The target is an HD domain-containing protein from Clostridiaceae.

Target sequence: MNFLALKIAWDVHKEQLRKGSRDPYIIHPIEVAVILYENGADEDILNAALLHDTIEDTKGDKKELINIIKQNFNKRTLDLILAVSEPLKISGSLSQEEEIKTWKYRKEHTIEFVKNSSRDVKMLICADKLSNIRSTYKEYKKVGKKVWENFNAGYREQKWYYLSLVEALSELQGFKMYDEFKCLVNEIFND

Starting minibinder sequence: MIRELKKIFFKIFFHFLDQDLDDESIDFLEDILRKILKRLFPDYPKEREIFKNKFKEAVEKKRK

All structures and binding outcomes described here are computational predictions, and none comes from an assay.

The first candidate is K11E. In the binder's first helix, Lys11 lies against the target's Glu38 and forms a salt bridge with it. The candidate underperforms the starting design in silico, and Lys11 stays. The model cannot place it with confidence; a likely cause is that two negative charges now face each other.

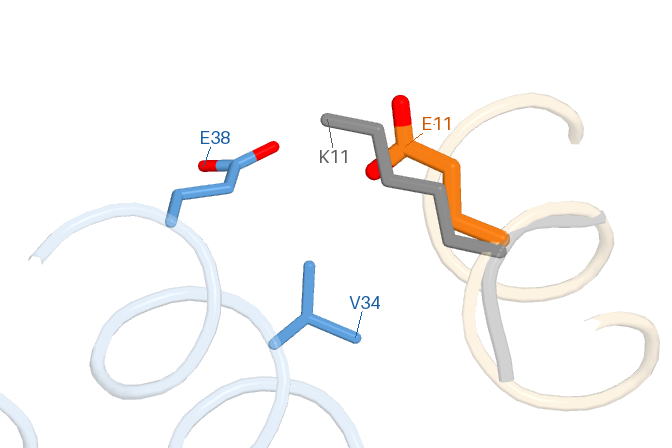
K11E beside target Val34 and Glu38, with the old side chain gray, the new one orange and target residues blue. Throughout, dashed lines are the polar contacts of just the one model drawn; the text follows the consensus of the predictions, so the two can differ.

I12F/F16R/L21I alters three hydrophobic binder residues. In the first helix, Ile12 touches target Met1 and Ile30, and Phe16 touches Met1, Asn2, Phe3 and Leu6; Leu21, in the following loop, meets Phe3. Predicted binding is far weaker, and the set is dropped. No reliable pose emerges. Burying arginine among nonpolar groups could be costly, but the three effects cannot be separated.

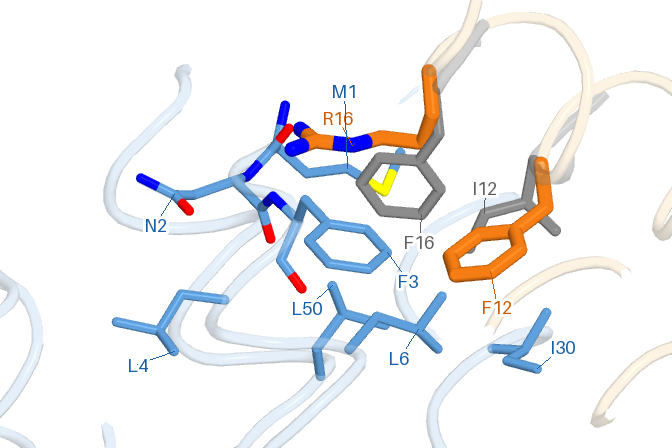
F16R and I12F laid onto the earlier pose, with target Met1, Asn2, Phe3, Leu4, Leu6, Ile30 and Leu50.

I32L changes a residue in the binder's second helix that rests on target Trp10. Predicted affinity is about the same, so the starting design remains the running best. Leu32 meets target Leu6 and Ile30 instead, and the pose shifts. Binder Gln19 gains a hydrogen bond to the target's Phe3 backbone while Lys11 loses its salt bridge, so gains and losses may cancel.

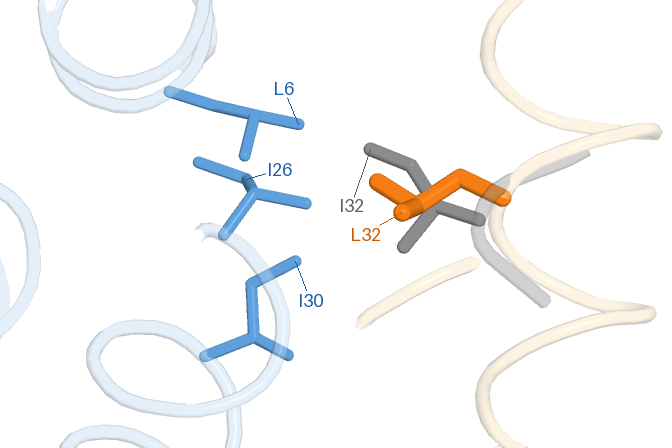
I32L with the old binder laid onto the new pose, near target Leu6, Ile26 and Ile30.

One turn along, I36S replaces an isoleucine that contacts target Trp10 and Ile26. This is a poorer predicted binder and is not kept. Its placement is uncertain, but small, polar serine probably leaves that hydrophobic surface poorly covered.

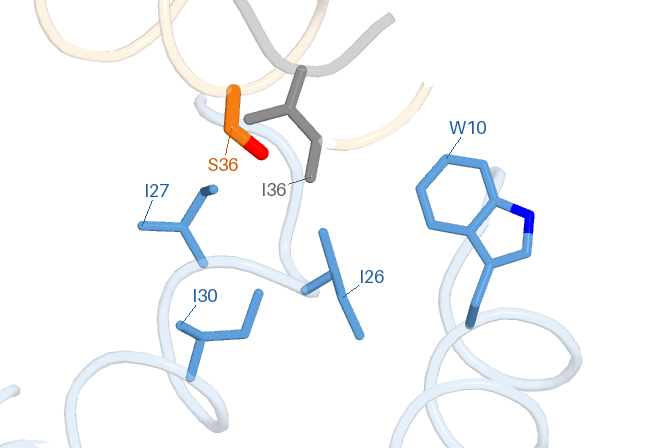
I36S with target Trp10, Ile26, Ile27 and Ile30.

F16D changes only the binder ring nestled among target Met1, Asn2, Phe3 and Leu6. The candidate underperforms by a wide margin in silico, so Phe16 stays. There is no dependable pose to inspect. Aspartate likely both forfeits the ring's packing and brings a charge into a largely nonpolar site.

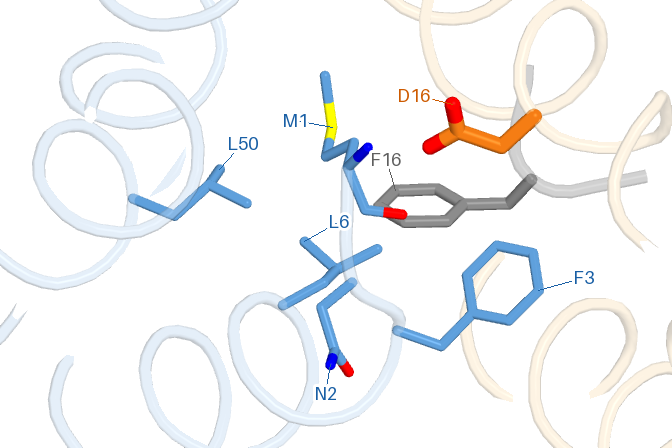
F16D with target Met1, Asn2, Phe3, Leu6 and Leu50.

In F28R, the outgoing phenylalanine of the second helix spans target Phe3, Lys7 and Trp10. Predicted affinity is lower, and the substitution is discarded. The model settles on no clear arrangement. Arginine plausibly suits the aromatic surface less well and may be repelled by Lys7.

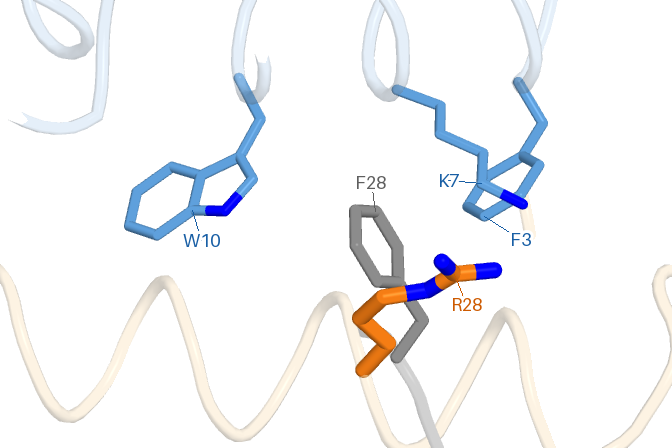
F28R laid onto the earlier pose, with target Phe3, Lys7 and Trp10.

Next comes E4P/D31F/I32L. Neither Glu4 in the binder's first helix nor Asp31 in its second has a steady target contact, while Ile32 touches target Trp10. The candidate outperforms the start in silico and becomes the running best. Pro4 stays clear of the target, Phe31 lies against Trp10, and Leu32 reaches Leu6, Trp10 and Ile26. The pose shifts, again gaining the Gln19 backbone hydrogen bond and losing the Lys11 salt bridge. Fuller coverage of Trp10 is a plausible benefit, though the gain belongs to the set: I32L alone made little difference, and the other two are not isolated here.

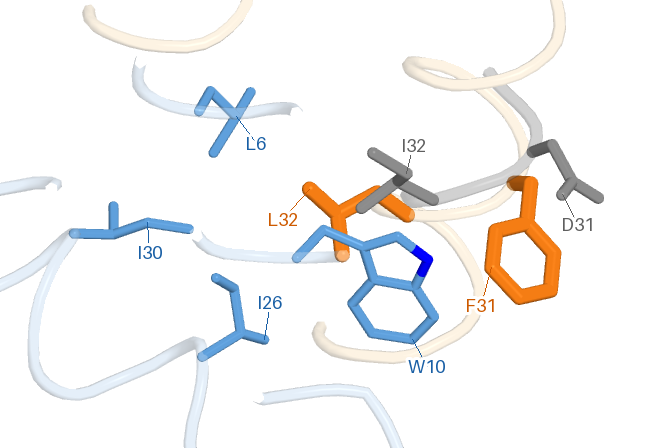
I32L and D31F with target Leu6, Trp10, Ile26 and Ile30.

S25W acts on a serine in the binder's second helix that sits against target Phe3. The result is a much poorer predicted binder than the running best, and Ser25 is retained. No trustworthy pose is found, probably because there is too little room for tryptophan's large double ring.

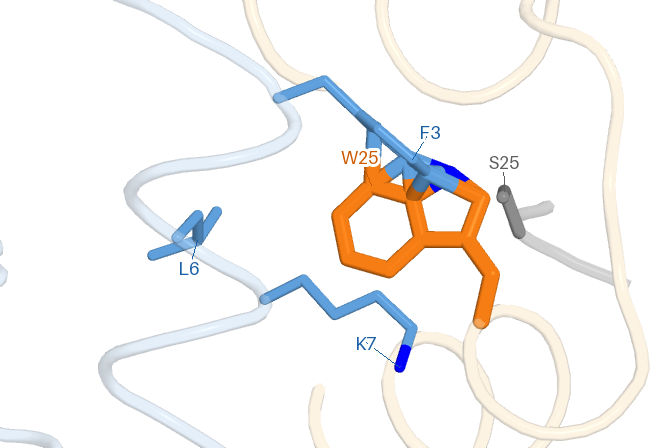
S25W with target Phe3, Leu6 and Lys7.

L21G removes the loop side chain that also rests on target Phe3. Predicted binding is weaker, so Leu21 stays. Gly21 only grazes Phe3, and in the shifted pose binder His15 and Gln19 lose hydrogen bonds to the backbone of target Met1 and Phe3, respectively. The Lys11 salt bridge returns, apparently without compensating. Leucine likely both covers Phe3 and steadies the loop.

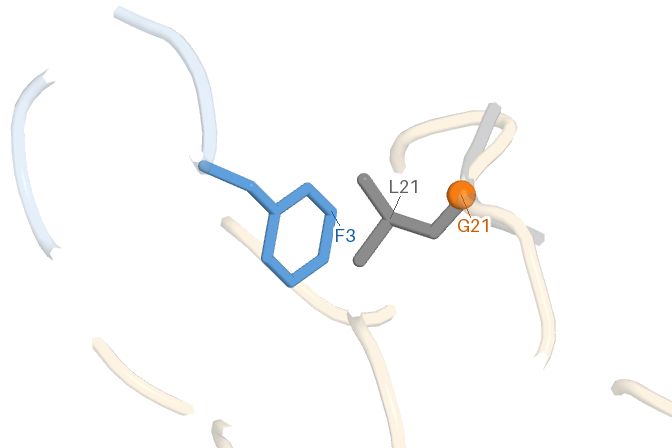
L21G with the old binder laid onto the new pose, beside target Phe3.

F28M replaces a ring that now contacts target Phe3, Leu6, Lys7 and Trp10. It underperforms in silico and is set aside. Met28 keeps only Phe3 and Lys7, the pose moves, and binder Ile36 loses touch with target Ile27. The flexible chain may fail to hold the helix against Trp10.

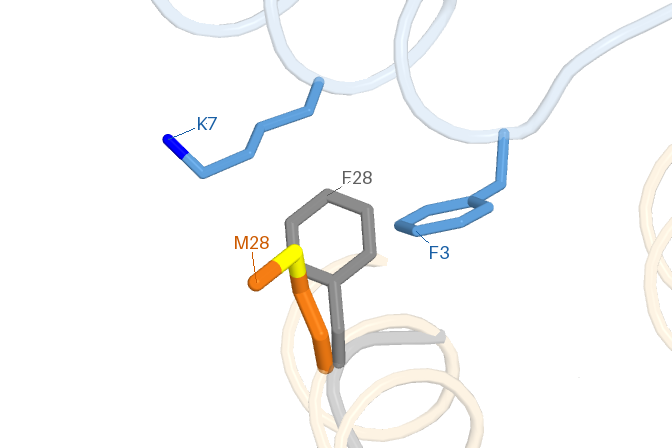
F28M with the old binder laid onto the new pose, near target Phe3 and Lys7.

F28W puts a larger ring in place of the same phenylalanine, with its four target partners. Predicted affinity is lower, and Phe28 remains. Trp28 touches all four, so the contacts do not explain the loss; the extra bulk may fit less comfortably.

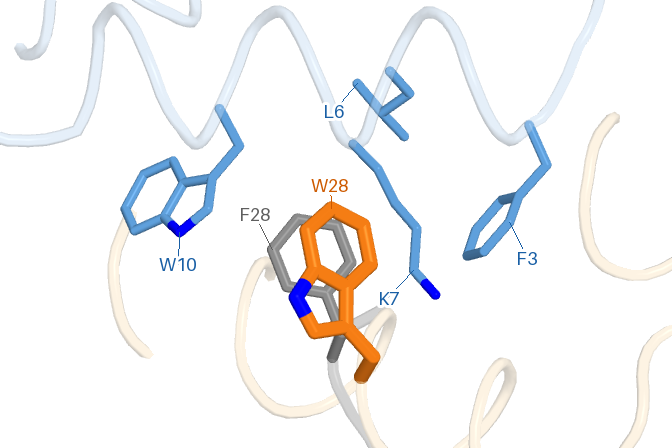
F28W with target Phe3, Leu6, Lys7 and Trp10.

F31E exchanges the binder ring lying on target Trp10 for an acidic side chain. Predicted binding is weaker, and Phe31 is kept. Glu31 makes no lasting target contact, and binder Lys35 also leaves Trp10. This single substitution supports the inference that Phe31 contributes by covering the tryptophan.

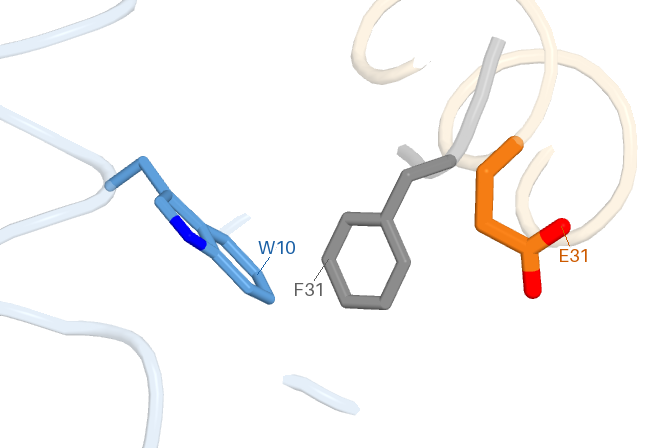
F31E beside target Trp10.

F28L tries a branched aliphatic side chain for the ring contacting target Phe3, Leu6, Lys7 and Trp10. It performs about equally in silico, leaving the running best unchanged. Leu28 keeps Lys7 and Trp10, while binder Arg39 gains contact with target Ile27 but approaches the like-charged Lys138. Aromaticity thus seems dispensable at position 28, where a moderately sized hydrophobic group that reaches Trp10 may suffice.

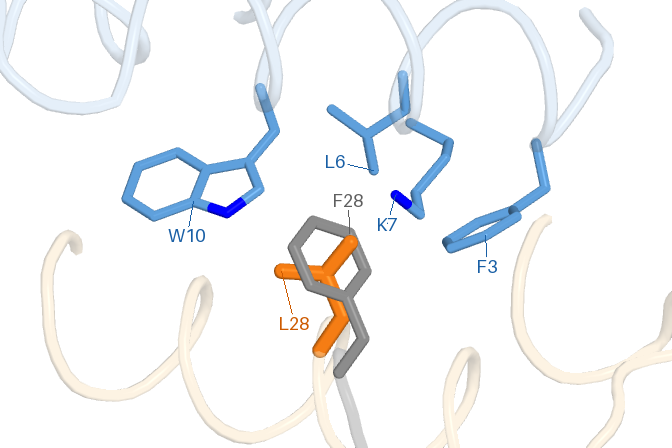
F28L with target Phe3, Leu6, Lys7 and Trp10.

I12V trims one carbon from a first-helix residue that now touches target Met1 and Val34. The candidate is a better predicted binder and takes over as the running best. Val12 has the same partners, so the contacts leave the gain unexplained, although a smaller side chain might let the helix sit more snugly.

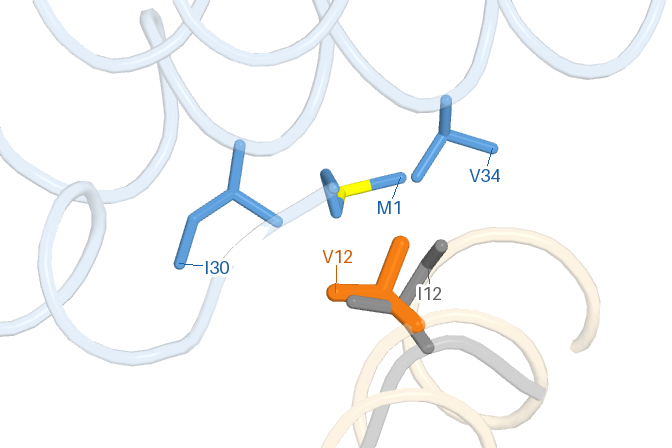
I12V with target Met1, Ile30 and Val34.

L5R changes a leucine early in the binder's first helix that has no steady target contact. Predicted affinity is higher, and the substitution is carried forward. Arg5 forms a salt bridge with target Glu180 and lies along target Arg134. The new charge pair and packing probably outweigh repulsion between the two arginines.

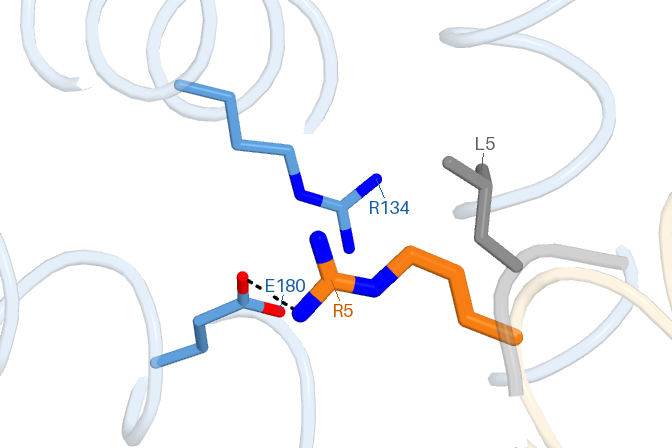
L5R with the old binder laid onto the new pose, near target Arg134 and Glu180.

The overall best design carries E4P/L5R/I12V/D31F/I32L. Its predicted binding is far stronger than that of the start, and its interface is modelled with confidence.

Final sequence: MIRPRKKIFFKVFFHFLDQDLDDESIDFLEFLLRKILKRLFPDYPKEREIFKNKFKEAVEKKRK

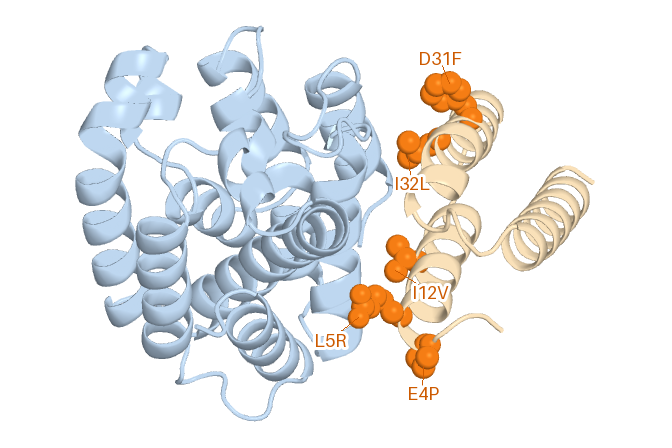
The final complex, with the target pale blue, the binder pale orange and side chains that differ from the start as orange spheres.

The predictions favor a binder that covers the target's hydrophobic N-terminal surface, especially Phe3, Leu6 and Trp10. Around Phe3, they favor binder Phe16, a hydrophobic Leu21 and a small residue at 25, with His15 and Gln19 hydrogen bonding to the target's backbone. Around Trp10, they favor phenylalanine or leucine at binder position 28 and phenylalanine at 31, with Leu32 alongside and a hydrophobic residue at 36 toward target Ile27. In the first helix, valine is preferred to isoleucine at 12, and arginine at 5 extends the interface to target Glu180.

The predictions disfavor charge at binder position 16, glutamate at 11 or 31, tryptophan at 25, glycine at 21 and serine at 36. At 28, arginine, methionine and tryptophan are all best avoided. The Lys11 salt bridge to target Glu38 appears expendable, whereas well-fitted hydrophobic coverage seems to carry the modelled interface.